Redesigning a nanobody against a RelE/ParE family toxin

The target is a type II toxin-antitoxin system RelE/ParE family toxin from Oscillospiraceae: MYKLKITPAAAGDLAEISAYISMQLHNPQAARRIAKNITHDLRLLQQNPHLGFSVSSKIGRETNLRALLSGNYFLFYCVENETIQISRILDGRQDYLRVLFRTEEEK

The starting nanobody, numbered sequentially along its chain, is the first template: QVQLVESGGGSVQAGGSLRLSCVASGDIDSIAAMGWFRQAPGKEREGVAALLKDFEYTYYADSVKGRFTVSLDNAKNTVYLQMNSLKPEDTALYYCAAGELYTTRRLRAEAYNYWGQGTQVTVSA

Predicted structure:
């Protein structure tokens, strides 16, 4: 089973999603459900890292980035040395490619 | 329901070390984050350190960075706080906390649903 790691940017994404839904939309139950669904899908990735799709095939550019859709959120990740590193967690309806490649220096 | 039980507190001289333990039981699959808080006499409760349960990601208050380390043993459902280079200012009642949301980046108590009873740490000059 693969190890899970998360970048500071992706940890921030999770925190923003949780805070927005629970506090600004006043829906802490939905926030908990979304967190649980993301956690479930992350555990599926630990069992099968290739469950998502390659971002290279979607954009026609060389990258090691993969994506899995979890509800309305893309889980962007890389696989290396039996480790899955979550790079970003972004709403699938925004211009996530612009966000991803504007921050290519992110760790 | 989640229950949290702290242990490992005590008295130590400045410069010393202590390791706190917090054993979690119950519905632990619902927990996204775990952390440590403290409250010194006459002060407000403040966040010390936290981690995201399913990730190797940790967060620390500026006052303890480089001195304290938070870690998790998933097999034992136990979170630890290793406290090195202790100062009298670290004297406080230390609480273990667990939350169901990924809102631990700022160490805010409001993000945590479950709390232990606390374990006393006393650091003498």

All structures and outcomes here are computed predictions, untested by experiment.

Does the F55G variant weaken or strengthen the binder's association with the target?

Result: It is predicted to weaken it. In the template, Phe55 of CDR2 rests against the target's Leu4, Lys5, Ile6 and Leu42. The variant cannot be placed reliably, so its contacts are unknown, but glycine has no side chain and probably leaves this largely hydrophobic patch uncovered.

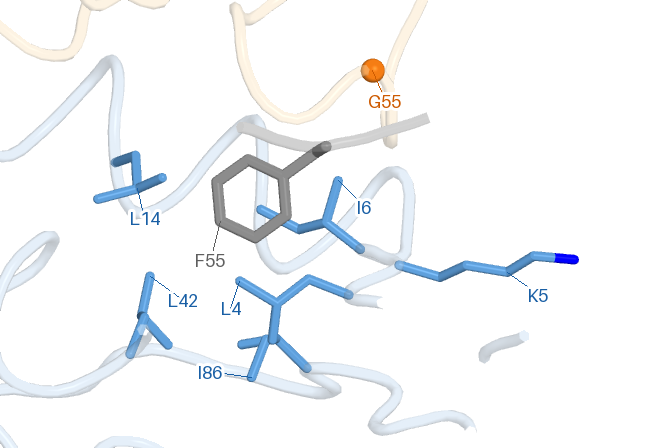
F55G laid onto the template's pose near target Leu4, Ile6 and Leu42, with the old side chain gray, the new residue orange and the target blue. Only one of the repeated predictions is pictured each time, with dashes for its possible hydrogen bonds; some don't hold up in repeat predictions, and the text doesn't count them.

Can L101W, in CDR3, be regarded as beneficial for engaging the target?

Result: No, it is predicted to be detrimental. The binder's Leu101 lies against Ala31 and Arg32 on a target helix. Tryptophan is also hydrophobic, but its broad, rigid rings may not fit there. No dependable pose confirms this.

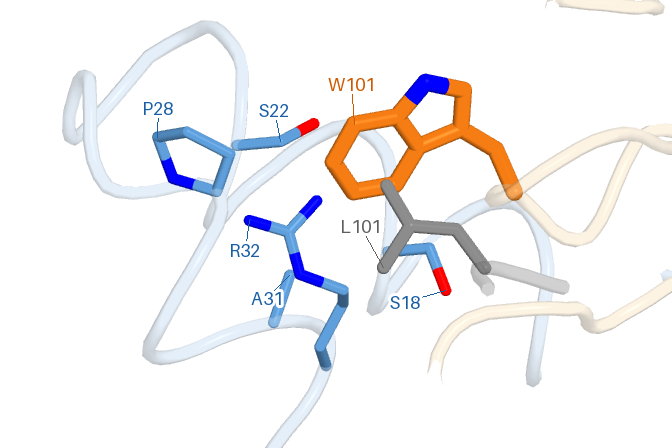
L101W near target Ala31 and Arg32.

Would E56Q be considered an affinity-maturing change?

Result: No, predicted affinity stays about flat. Glu56 of CDR2 only grazes the target's Lys3, Leu4 and Lys5. Glutamine keeps the shape while dropping the charge, which suggests that the charge contributes little in this template, although the variant's pose is uncertain. The template keeps Glu56.

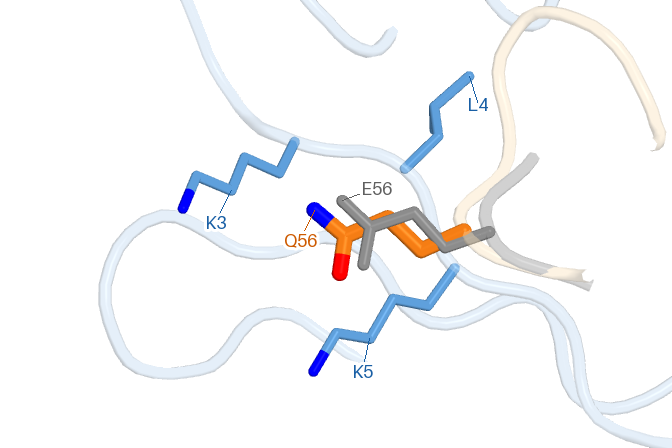
E56Q near target Lys3, Leu4 and Lys5.

What happens to binding when the binder carries T103N?

Result: Predicted binding stays roughly level. Thr103 of CDR3 brushes the target's Ala15 and Ser18. Asparagine's position is unresolved, but exchanging small polar side chains at so light a contact plausibly changes little. The replacement is not kept.

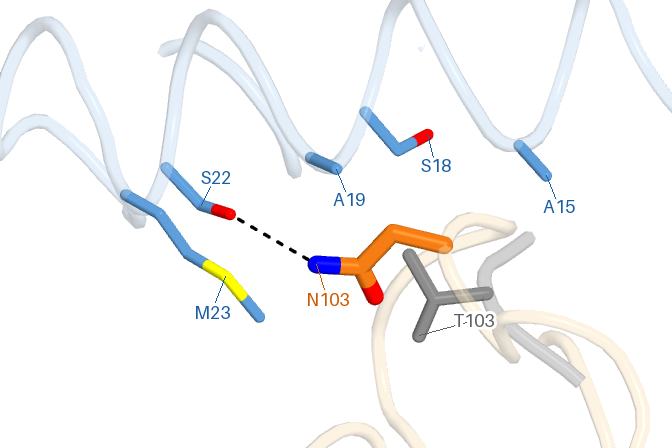
T103N near target Ala15 and Ser18.

Does L52H loosen or tighten the binder's grip?

Result: It loosens the modelled grip. Leu52 of CDR2 makes only marginal contact with the target's Ile6 and Ala11, and the variant has no trustworthy pose, so contacts do not explain the loss. A polar ring may suit these nonpolar surroundings poorly, or disturb the loop.

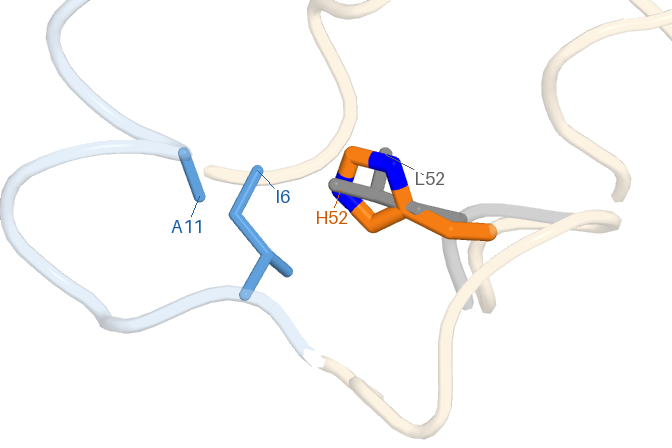
L52H near target Ile6 and Ala11.

Does the Y102L variant weaken or strengthen the association?

Result: The prediction is a weaker association. Tyr102 of CDR3 does two jobs, packing against the target's Leu14 and Ala35 and hydrogen bonding to its Thr39. The new arrangement is uncertain, but leucine is shorter and has no side-chain group for that bond.

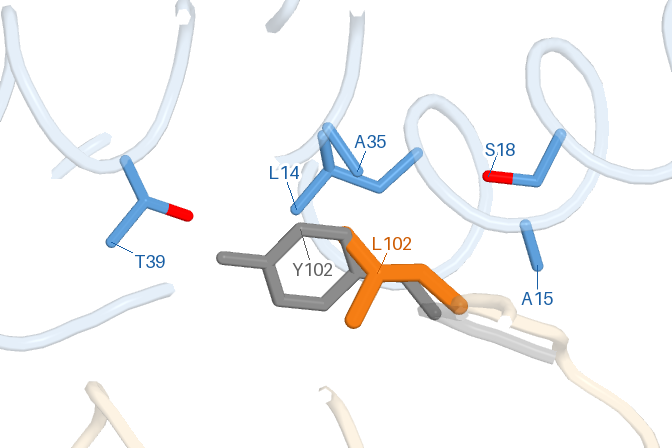
Y102L near target Leu14, Ala35 and Thr39.

Is F55T beneficial for engaging the target?

Result: No, the model finds it detrimental. No firm placement emerges for this variant. Threonine is small and partly polar, so, like glycine, it probably cannot cover the target's Leu4, Ile6 and Leu42 as the phenyl ring does.

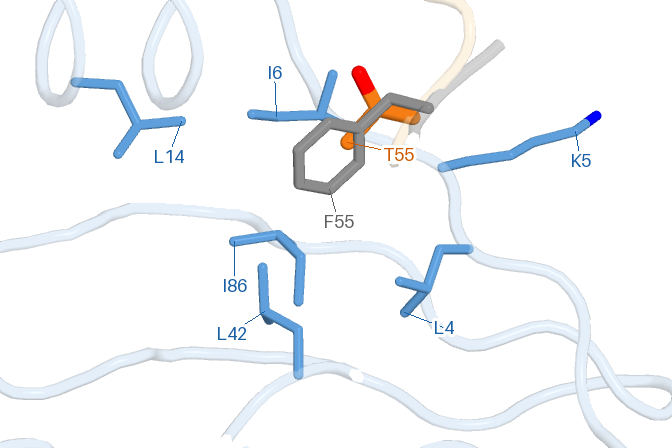
F55T laid onto the template's pose near target Leu4, Ile6 and Leu42.

Would F55W count as an affinity-maturing change?

Result: No, it erodes predicted affinity. Tryptophan preserves aromatic character beside the target's Leu4 and Ile6, yet gives no reliable pose. With both smaller and larger residues faring worse, the patch appears to favor the particular size and shape of phenylalanine.

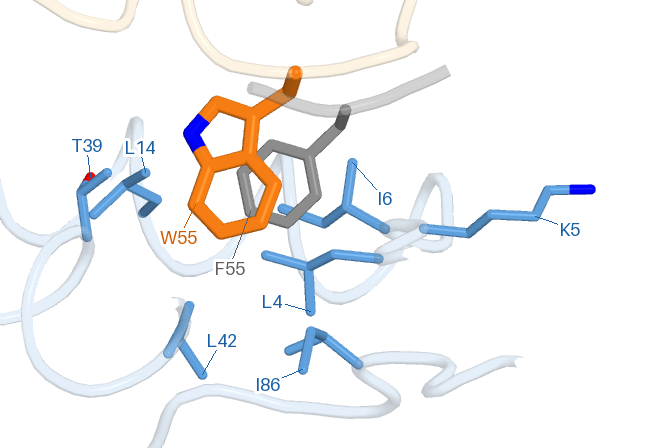
F55W near target Leu4, Ile6 and Leu42.

What happens to binding with L52V?

Result: Predicted binding deteriorates. Valine stays nonpolar, so polarity alone cannot account for both losses at this position. Since the binder's Leu52 scarcely reaches the target's Ile6 and Ala11, its shape may matter for supporting CDR2, though the variant's uncertain pose leaves this a guess.

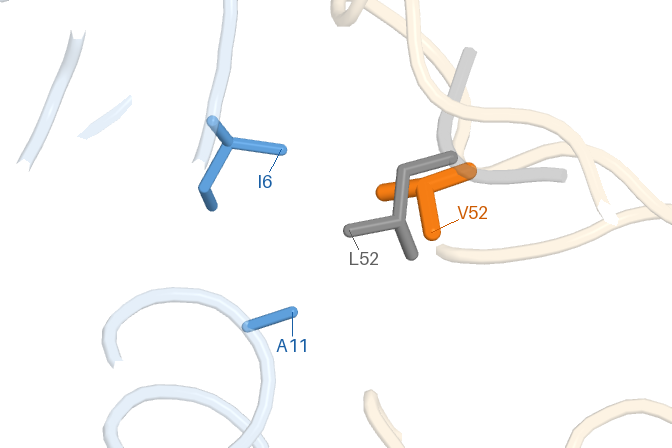
L52V near target Ile6 and Ala11.

Does L101K loosen or tighten the grip?

Result: The grip is expected to loosen. Lysine puts a positive charge where leucine lay against the target's Ala31 and positively charged Arg32. Repulsion and poorer packing are plausible causes, but the model does not settle on a pose that could show either.

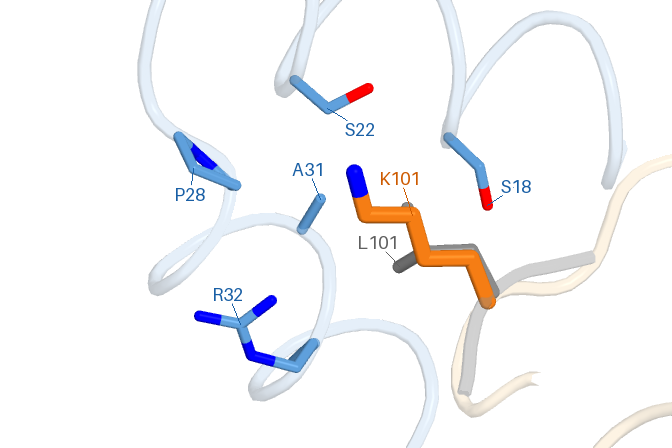
L101K laid onto the template's pose near target Ala31 and Arg32.

Does the Y102T variant weaken or strengthen the association?

Result: It weakens the computed association. Threonine has a hydroxyl, as tyrosine does, but holds it close to the backbone. Its contacts are undetermined, and it is probably too short both to cover the target's Leu14 and Ala35 and to reach Thr39.

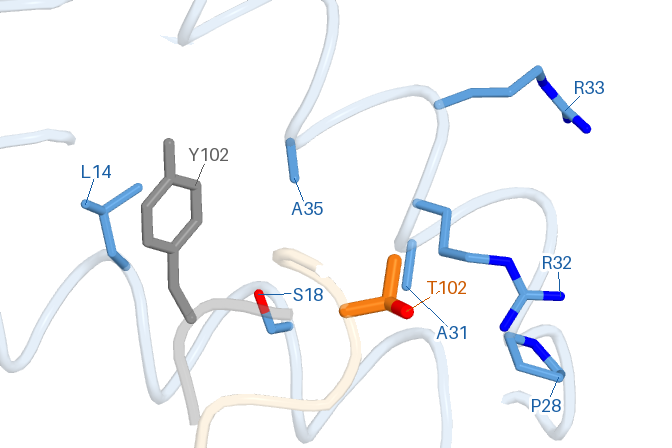
Y102T laid onto the template's pose near target Leu14 and Ala35.

Can Y102N be regarded as beneficial?

Result: No, it is predicted to be detrimental. Asparagine can form hydrogen bonds, but offers little nonpolar surface to the target's Leu14 and Ala35. Again the pose is unreliable, though the outcome suggests that a polar group alone is not enough.

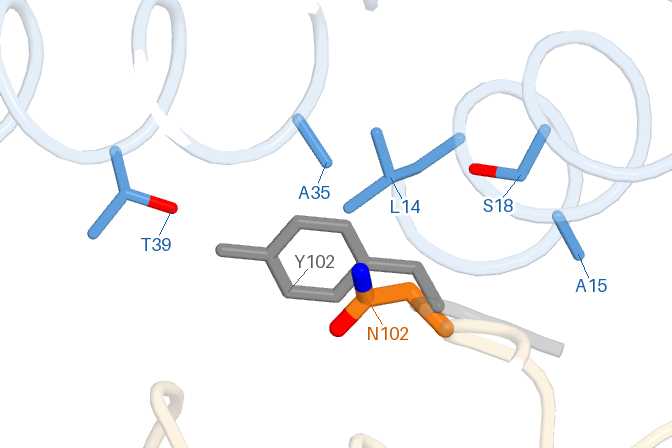
Y102N near target Leu14, Ala35 and Thr39.

Would L101I mature the binder's affinity?

Result: No, modelled affinity erodes. Isoleucine matches leucine in size but branches nearer the backbone. Without a credible pose the cause is open, but taken with tryptophan and lysine, this suggests that leucine's exact shape matters, either against the target's Ala31 and Arg32 or within CDR3.

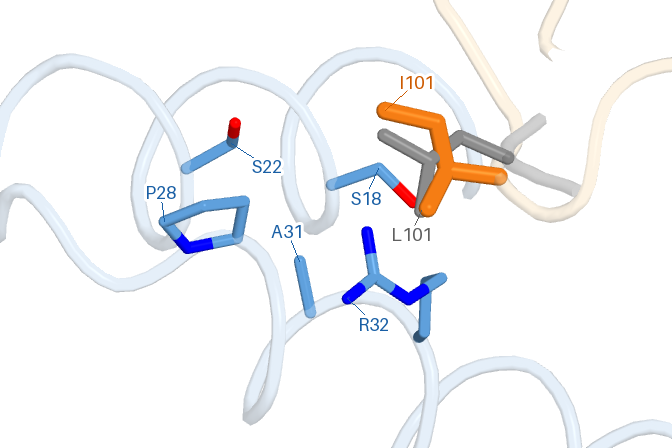
L101I near target Ala31 and Arg32.

What happens to binding when the binder carries Y57W?

Result: Binding is predicted to deteriorate. Tyr57 of CDR2 sits against the target's Ile6, Pro8 and Ala11, and aromatic rings often pack well on proline. The bulkier tryptophan may fit this surface less neatly, although its placement is not established.

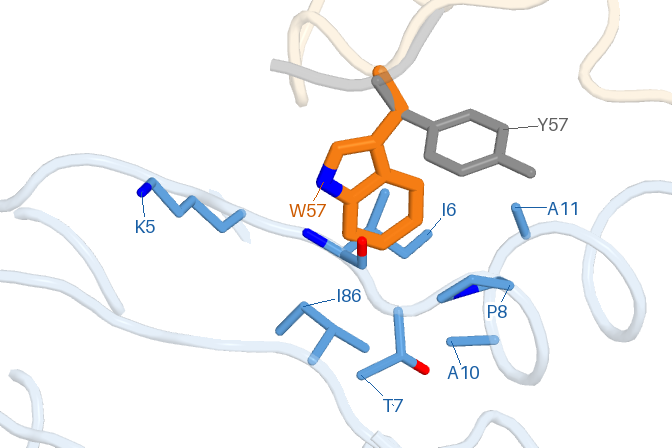
Y57W laid onto the template's pose near target Ile6, Pro8 and Ala11.

Does Y102R loosen or tighten the grip?

Result: It loosens the predicted grip. Arginine has length and hydrogen bond donors, but brings a charge to the target's nonpolar Leu14 and Ala35, and its pose is doubtful. Every replacement tried here loses the ring with a hydroxyl at its tip, which is probably what this site favors.

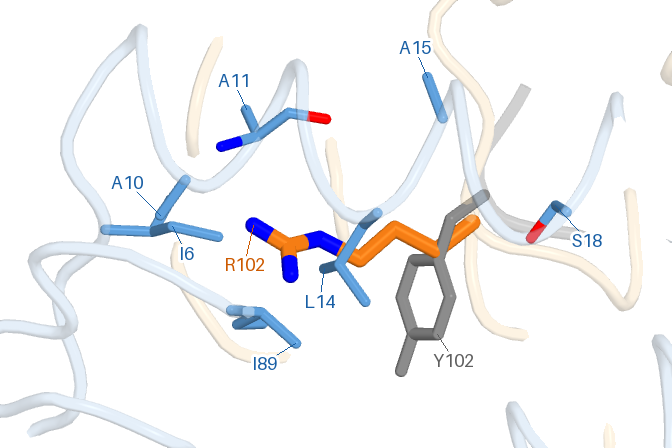
Y102R laid onto the template's pose near target Leu14, Ala15 and Ser18.

Does the A32V variant, in CDR1, weaken or strengthen the association?

Result: It is predicted to strengthen it greatly. The binder's Ala32 has no consistent contact with the target, and Val32 only just reaches the target's Thr39. So light a touch does not explain so large a gain. The extra methyl groups may fill a small gap or steady the binding loops. This variant becomes the template.

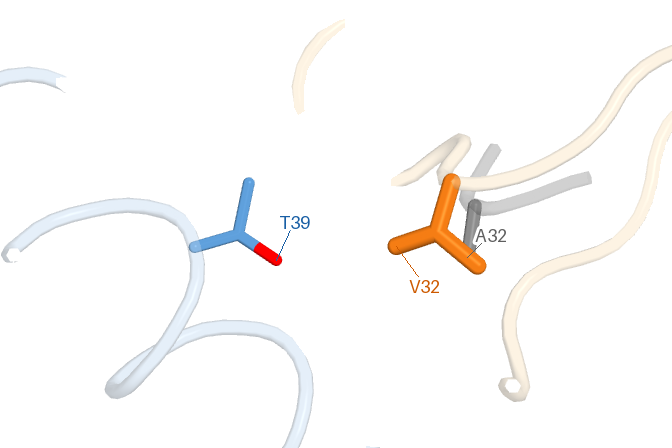
A32V near target Thr39.

Can N113D, added to this template, be regarded as beneficial?

Result: Yes, it is predicted to be beneficial. Asn113 of CDR3 makes no lasting target contact, whereas the similarly sized but negative Asp113 forms a salt bridge with the target's Arg32. Elsewhere, the binder's Asp29 gains a backbone hydrogen bond with target Arg43. The template's backbone hydrogen bond between binder Tyr102 and target Ser18 is lost, as is the packing of binder Thr104 on target Ala15. The gains, most plausibly the new charge pair, appear to outweigh these losses, and the replacement is kept.

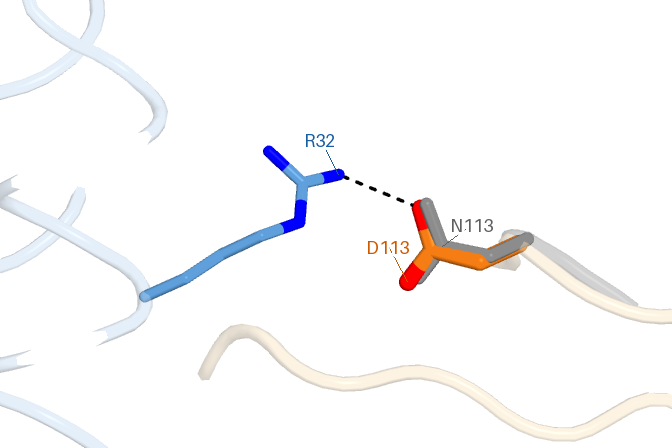
N113D near target Arg32.

The best design carries A32V and N113D, and its predicted binding is far better than that of the start, with moderate confidence in the modelled interface: QVQLVESGGGSVQAGGSLRLSCVASGDIDSIVAMGWFRQAPGKEREGVAALLKDFEYTYYADSVKGRFTVSLDNAKNTVYLQMNSLKPEDTALYYCAAGELYTTRRLRAEAYDYWGQGTQVTVSA

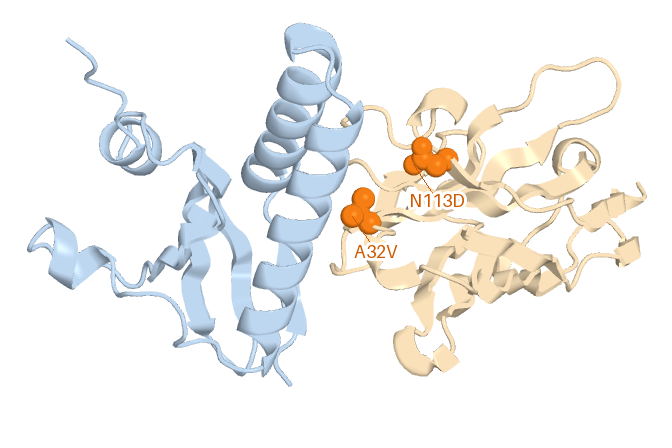
The final complex, with the target pale blue, the binder pale orange and the A32V and N113D side chains as orange spheres.

For this target, the predictions favor a closely fitted hydrophobic core. In the final model, the binder's Phe55 covers target Leu4, Lys5 and Ile6, and its Tyr57 covers Ile6 and Pro8. From CDR3, Leu101 meets target Ala31 and Arg32, while Tyr102 packs on Leu14 and Ala35 and hydrogen bonds to Thr39. Leucine at binder position 52 and valine at 32 are also favored, despite little direct contact.

Around this core, the predictions favor acidic side chains facing the target's basic ones. The binder's Glu100 and Asp113 pair with Arg32, Asp54 with Arg43, and Glu56 with Lys3, although removing that last charge matters little in the starting design. The binder's Lys53 remains near the like-charged Arg43, and no variant tests it.

The predictions argue against shrinking the aromatic residues at binder positions 55 and 102, putting tryptophan at 55, 57 or 101, or adding positive charge at 101 or 102. Even conservative replacements of Leu52 and Leu101 are disfavored. The predicted gains come instead from modest replacements at positions that previously had no steady contact with the target.